The target is a ferredoxin from Actinomycetes.

Target sequence: MTYVIAEPCIDVLDRACVEECPVDCIYEGGRSLYIHPDECIDCGACEPVCPVEAIFYEDDLPARWVAFTDDNARFFHSPLPGASAALGMPGGAGKLGPLAADTELVSGYPPSGPAATGGASPCGGGAS

Starting minibinder: QYISKAEMRRYLRMHIRWERKMKREAKRIASGENSPHSNHVSKMSEKRRLAIAAHIKRVMIRDKIRMRRLMRIFIRQNQ

Structure prediction before any mutation:
């Protein structure tokens, strides 16, 4: 069992969790953060600091987000788009810095923008 | 800003479960025992393991302060 970063982190990347991780196993992609499942020591320090509540112990991961368990692992164990080899076990996120790449799952999400709700305008519609 | 009764119950339940786990993990890490999926803890020096356990205790204190703030907000809004 490991900790998993799920959907709410996508396009947020608050990074408070990165600073709390005592083994530096939380890596930055382009649109999300990823916990290395083999470097994680299950300390749990990252979970409460996330302002969007994106981090879960694997057993507590909501059913709708179970795919993120394998996705966090895939970031390290499969070559990322544009790479010839998997990251493997780098031994700390500080060694790599931000990677500007994401897994296929994360890349498939629509961009999270401030205009996520299309909604009706209550002001009667007309532009000036 | 608004915290419903259901949300507050959820926050309390999650905090209690998380705190119990943090106490267990701090002891496990300090003693040098690995988690089932990682062998890193047993490879660390005692000094590093104790530093990590101390960090976990500081996170627990910080989260307790956060939970007190949430409870204060909840109590105030239910007047």
């Amino acid at each position: 069992m490991t900790y998993v970063i799920a959907e709410p982190c996508i396009d947020v990347l608050d990074r408070a969790c990165v600073e709390e991780c005592p083994v530096d196993c939380i890596y930055e992609g382009g649109r999300s953060l990823y916990i290395h499942p083999d470097e994680c020591i299950d300390c749990g320090a990252c979970e409460p600091v996330c302002p969007v509540e994106a981090i879960f112990y694997e057993d507590d991961l909501p059913a709708r987000w179970v795919a993120f368990t394998d996705d966090n692992a895939r970031f390290f164990h499969s070559p990322l788009p544009g790479a010839s080899a998997a990251l493997g076990m780098p031994g700390g996120a500080g060694k790599l810095g931000p990677l500007a790449a994401d897994t296929e799952l994360v890349s498939g999400y629509p961009p999270s923008g401030p205009a996520a709700t299309g909604g009706a305008s209550p002001c009667g519609g007309g532009a000036s | 800003q608004y915290i419903s009764k259901a949300e507050m119950r959820r926050y309390l339940r999650m905090h209690i479960r998380w705190e119990r786990k943090m106490k267990r993990e701090a002891k496990r890490i300090a003693s040098g025992e690995n988690s089932p999926h990682s062998n890193h803890v047993s490879k660390m020096s005692e000094k590093r393991r104790l530093a990590i356990a101390a960090h976990i205790k500081r996170v627990m204190i910080r989260d307790k302060i956060r939970m007190r703030r949430l409870m204060r907000i909840f109590i105030r809004q239910n007047q």

All structures and binding effects here are predictions from computer-modelled interfaces, not measurements.

The first variant carries R10M in binder helix 1, where the arginine forms a salt bridge with target E53. Introducing R10M lowers the binder's predicted affinity. Methionine finds no lasting partner, so the lost charge pair is the likely cost. The starting design remains the parent sequence, on which further edits are made.

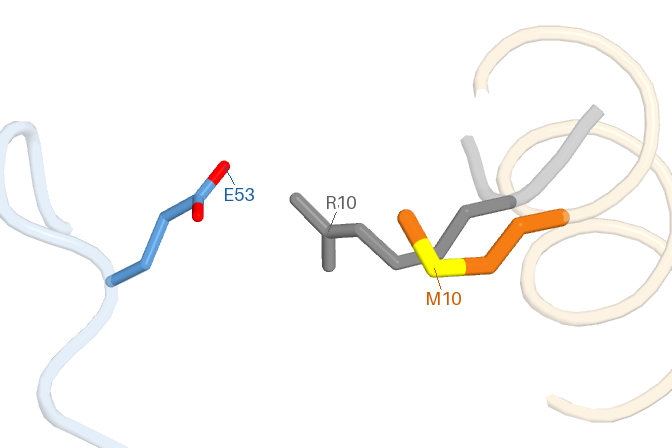
R10M beside target E53, with the old side chain in gray, the new one in orange and target residues in blue. Throughout, dashed lines are the polar contacts of just the one model drawn; some don't hold up in repeat predictions, and the text doesn't count them.

K21V, also in helix 1, replaces a lysine resting against target Y3 and Y57. Swapping it in is expected to leave a weaker binder, and K21 stays. The variant cannot be placed reliably on the target, so its contacts offer no explanation.

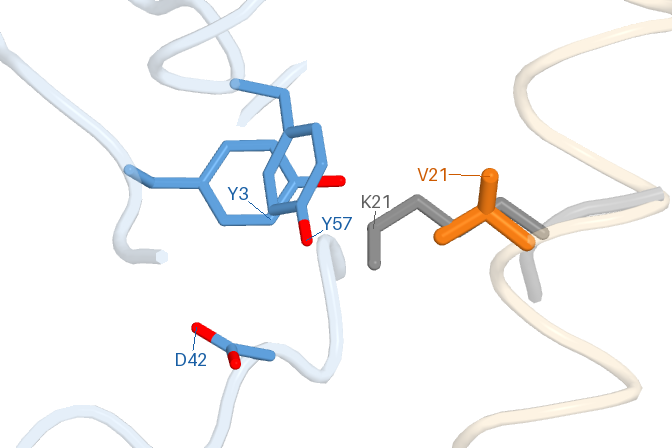
K21V with target Y3, D42 and Y57.

In helix 2, V59R replaces a valine that sits against target A45. Predicted binding worsens sharply, and the edit is dropped. No trustworthy bound arrangement emerges, but a long, charged side chain may be hard to accommodate where a small nonpolar one meets the target.

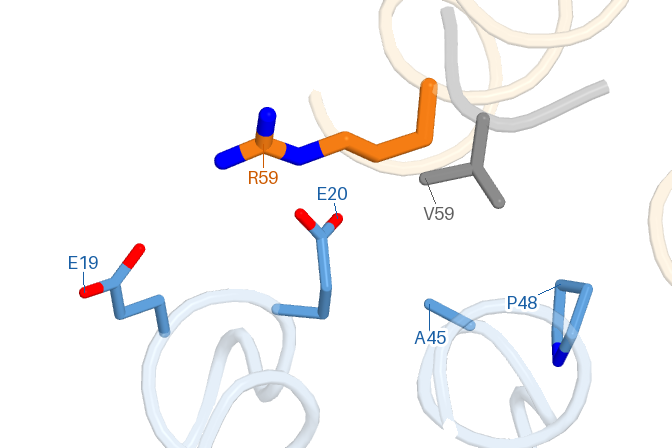
V59R with target E19, E20, A45 and P48.

H55K changes a helix 2 histidine that lies against target E20 and P22 and hydrogen bonds to the E20 backbone. Carrying it, the binder is predicted to be far weaker than the parent sequence, which is retained. The modelled placement is uncertain. Perhaps this spot suits a flat ring better than a flexible cation, despite the nearby acid.

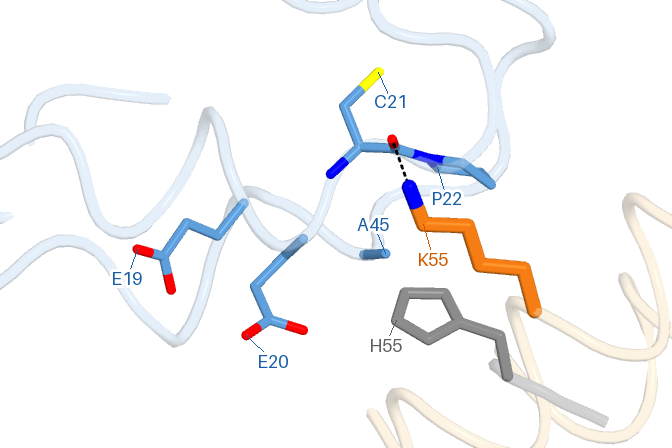
H55K with target E20, P22 and A45.

K21R puts arginine in place of the helix 1 lysine that touches target Y3 and Y57. In predicted binding, this variant is greatly improved. R21 keeps the Y57 contact and forms salt bridges with target E47 and D60, although binder S35 loses touch with target D42. Its broad guanidinium group probably engages acids that lysine does not. K21R joins the parent sequence.

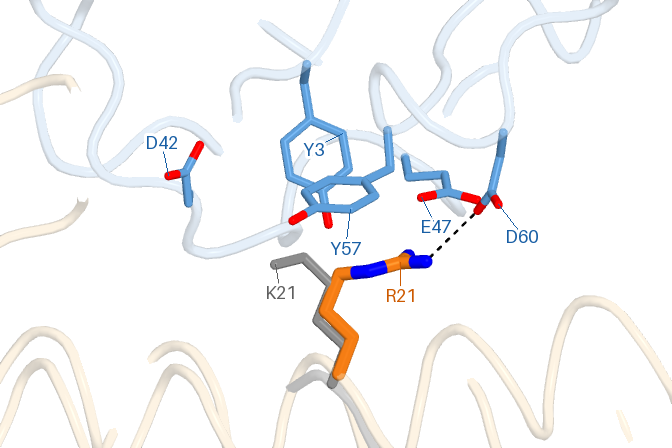
K21R with target Y3, E47, Y57 and D60.

R48K alters a helix 2 arginine that hydrogen bonds to the backbone of target P22. The computed effect on binding is about neutral. Lysine only grazes P22, which suggests that the hydrogen bond contributes little. The parent sequence keeps R48.

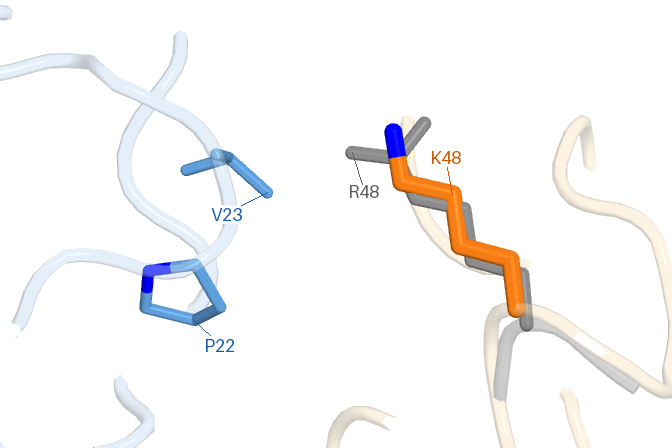
R48K with target P22 and V23.

The next variant pairs V41F, at a binder loop valine touching target I41, with H55Y, at the histidine contacting target E20 and P22. Introducing both lowers predicted affinity, and neither is kept. F41 has no consistent contact. Y55 retains the E20 backbone bond and P22 contact and adds another hydrogen bond to E20, while binder R21 gains one to target Y3. The lost nonpolar contact at I41 may outweigh these gains, but the two edits' effects cannot be separated.

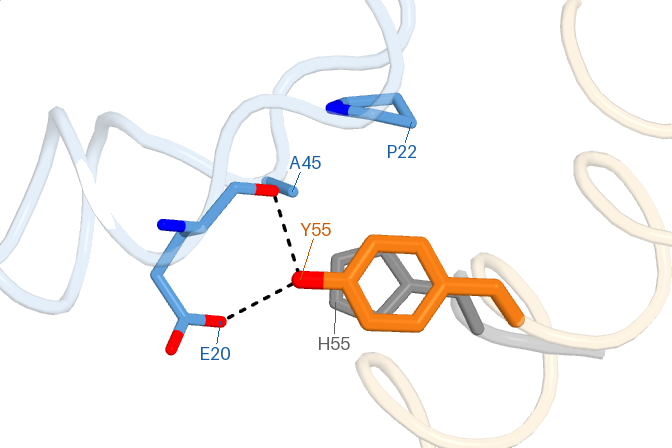
H55Y with target E20, P22 and A45.

W18E and R28E come together in helix 1. The tryptophan covers target E47 and P48 and hydrogen bonds to the G44 backbone, while the arginine bonds to the backbone of target I41. Swapping in both glutamates is expected to leave a much weaker binder, so the parent sequence stands. No dependable complex is modelled. Losing two hydrogen bond donors and adding negative charge near an acidic surface could each hurt, and neither edit can be singled out.

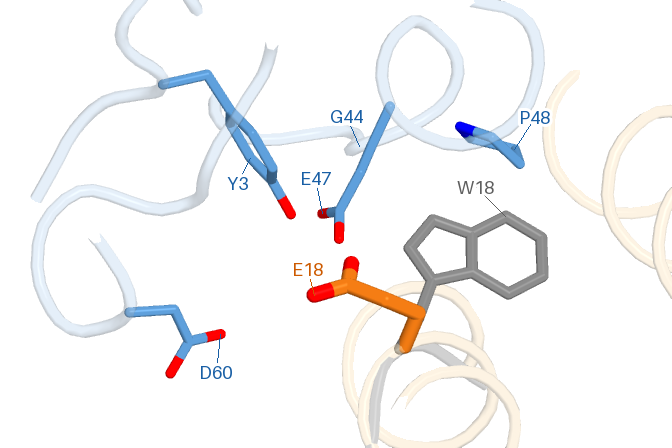
W18E, with the variant laid onto the parent sequence's pose, near target G44, E47 and P48.

V59A shortens the helix 2 valine that meets target A45. Predicted binding holds roughly level. Alanine still reaches A45, and binder S35 and H37 gain contacts with target D42. Taken with V59R, this suggests that a small nonpolar side chain is enough here. V59 is retained.

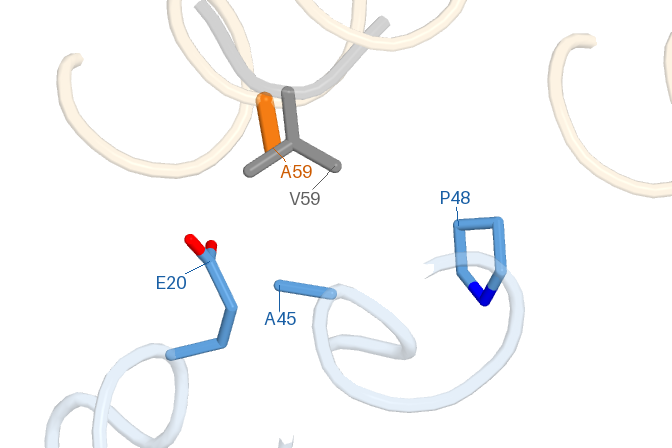
V59A with target E20, A45 and P48.

M14R replaces a helix 1 methionine that has no regular contact with the target. With this edit, the binder is predicted to be stronger than the parent sequence. R14 lies along target E47 and F56, forms a salt bridge with E47 and hydrogen bonds to the I55 backbone. Binder Y11 and S35 gain contacts with target E53 and D42, respectively, while binder R21 loses its E47 bridge and binder E25 its D42 contact. Putting an idle position to work probably outweighs these losses. M14R is carried forward.

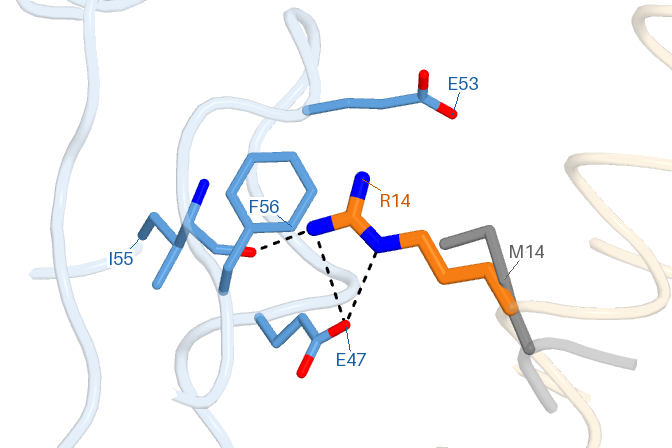
M14R with target E47, E53, I55 and F56.

H40L and I56M are made together. The loop histidine hydrogen bonds to the backbone of target D38 and touches E39, and the helix 2 isoleucine rests on target C43. Binding-wise, the variant is modelled as improved. L40 keeps only the E39 contact, and M56 still meets C43. Binder S38 picks up a bond to the D38 backbone, while binder M22 and S35 lose contact with target C43 and D42, respectively. These shifts neither clearly explain the gain nor show which edit supplies it. Both enter the parent sequence.

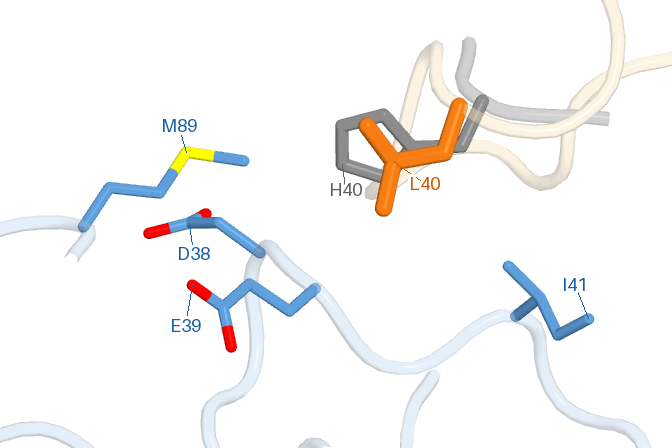
H40L with target D38, E39, I41 and M89.

E7D shortens a helix 1 glutamate that has no stable partner on the target. Its predicted effect on binding is essentially neutral. Aspartate is equally unengaged and carries the same charge, which likely explains the result. E7 stays.

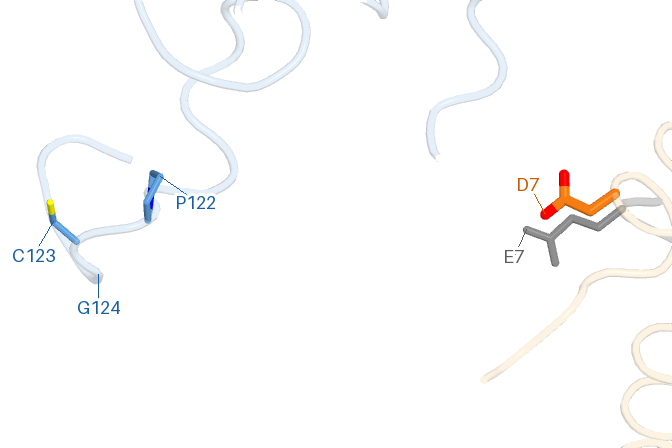
E7D with target P122, C123 and G124.

M56W enlarges the helix 2 residue lying against target C43. Introducing it greatly lowers predicted affinity. Tryptophan holds no persistent contact, although binder M22 gains one with target A45. Since isoleucine and methionine both reach C43, the rigid double ring is probably too bulky. The parent sequence keeps M56.

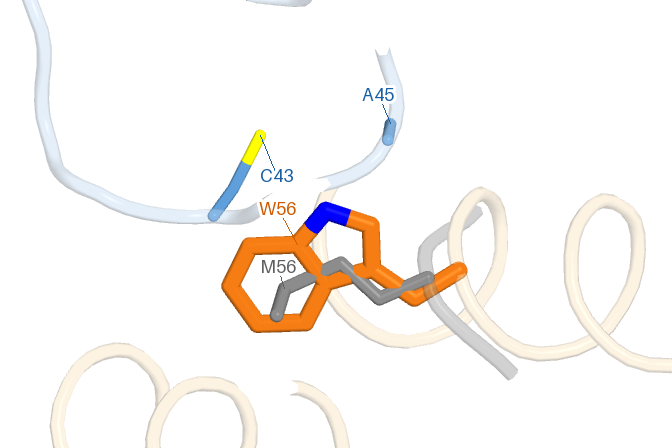
M56W with target C43 and A45.

E25N neutralizes a helix 1 glutamate that sits against the like-charged target D42. Swapping it in is expected to leave about as good a binder. N25 still touches D42 and bonds to its backbone, and binder R21 gains a hydrogen bond to target Y3 and a salt bridge with target E47. These contacts look helpful and do not explain the flat result. The edit is not adopted.

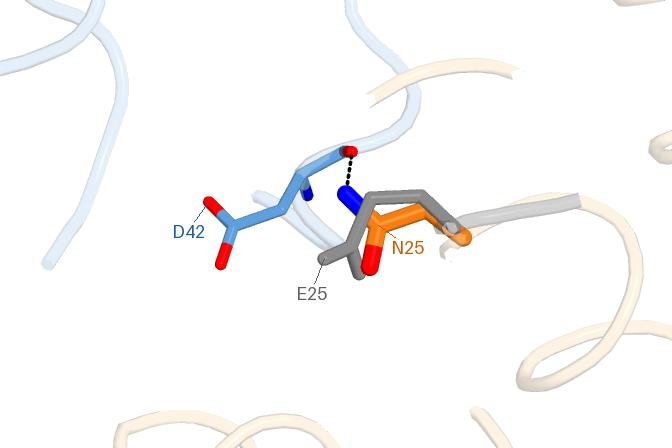
E25N beside target D42.

R62K changes a helix 2 arginine that forms a salt bridge with target E20. Computed binding stays about the same. Lysine makes no sustained contact, so the bridge seems dispensable, perhaps because water competes for it. R62 remains.

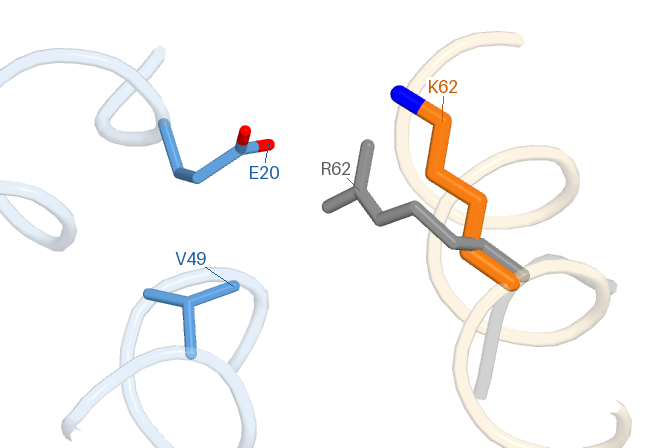
R62K with target E20 and V49.

R21S removes the arginine that touches target Y57 and pairs with D60, while the accompanying H55F replaces the histidine that touches target E20 and bonds to its backbone. Carrying both, the binder is predicted to be little different from the parent sequence, which is kept. S21 merely brushes target Y3 and Y57, and F55 settles against target A45. Given the benefit of K21R, phenylalanine may be offsetting a loss, or R21 may matter less now that R14 is present. The pair cannot settle this.

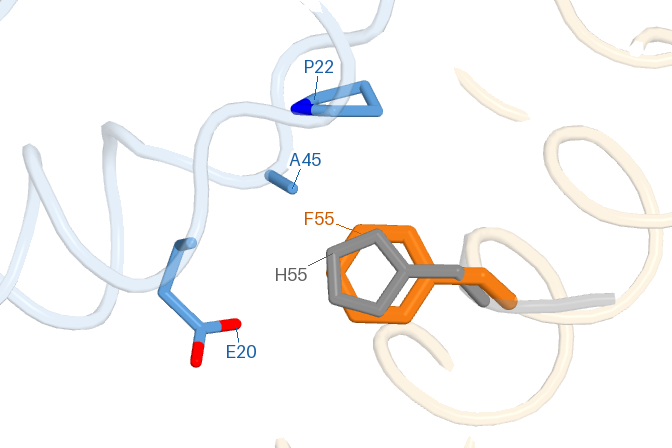
H55F with target E20, P22 and A45.

E7W puts a large aromatic residue in place of the unengaged helix 1 glutamate. In predicted binding, the variant is practically unchanged. W7 only skims target E53, and binder D63 loses contact with target P48. As with E7D, the position seems too peripheral to matter, and the edit is set aside.

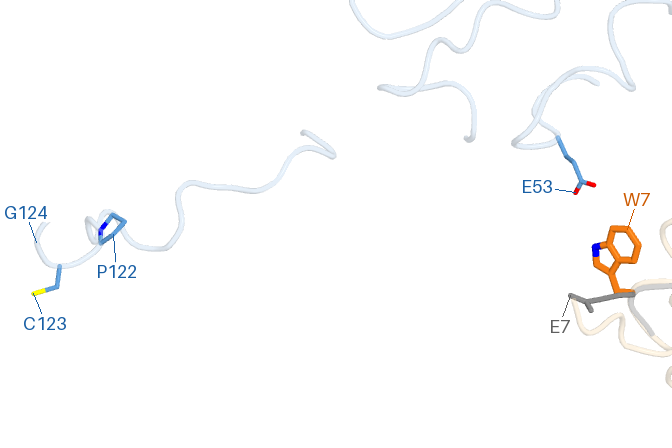
E7W with target E53, P122, C123 and G124.

R17K alters a helix 1 arginine that forms a salt bridge with target D60. The modelled effect on binding is close to neutral. Lysine lies against D60 and preserves the bridge, suggesting that either positive residue serves. The parent sequence keeps R17.

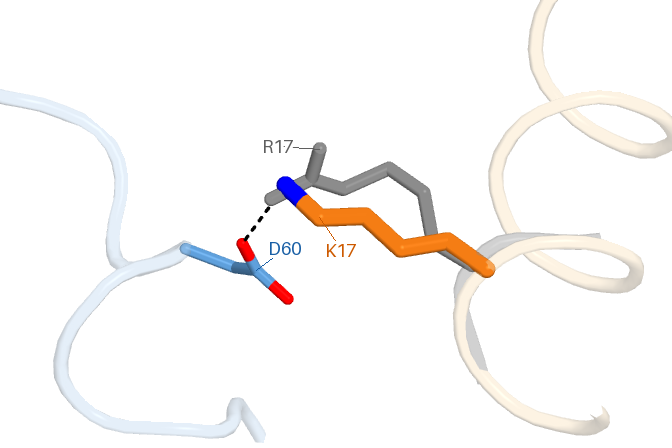
R17K beside target D60.

The best design overall carries M14R, K21R, H40L and I56M. It is predicted to bind far better than the start, and its interface is modelled with confidence.

Final sequence: QYISKAEMRRYLRRHIRWERRMKREAKRIASGENSPHSNLVSKMSEKRRLAIAAHMKRVMIRDKIRMRRLMRIFIRQNQ

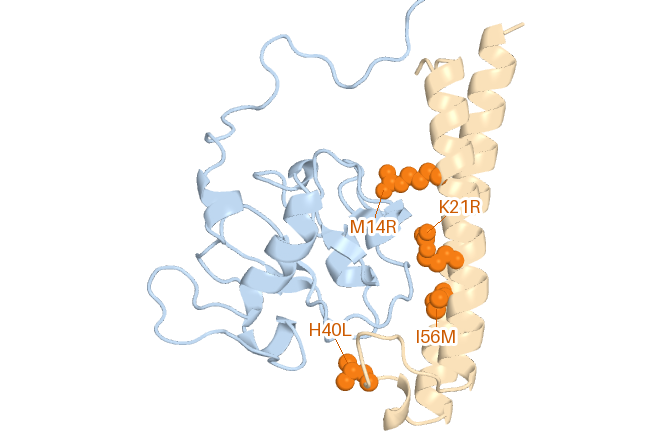
The whole final complex, with the target pale blue, the binder pale orange and the side chains that differ from the start as orange spheres.

Against this ferredoxin, the predictions favor positive side chains along binder helix 1, facing target E47, E53 and D60. That means arginine at position 14, arginine or lysine at 17, and arginine at 21, although serine there is tolerated alongside H55F. Binder W18 and R28 donate hydrogen bonds to the target backbone, and making both acidic is strongly disfavored.

Around target I41, C43 and A45, the predictions favor nonpolar binder residues of modest size: valine at 41, methionine at 56 (tested together with leucine at 40), and valine or alanine at 59. Histidine suits binder position 55, where other rings are assessed only in paired edits. Binder positions 7, 25, 48 and 62 tolerate the edits tried. The other changes to avoid are methionine at 10, valine at 21, the V41F and H55Y pair and, especially, lysine at 55, tryptophan at 56 and arginine at 59. Even on this acidic target, added positive charge appears to help only where it fits and can reach a partner.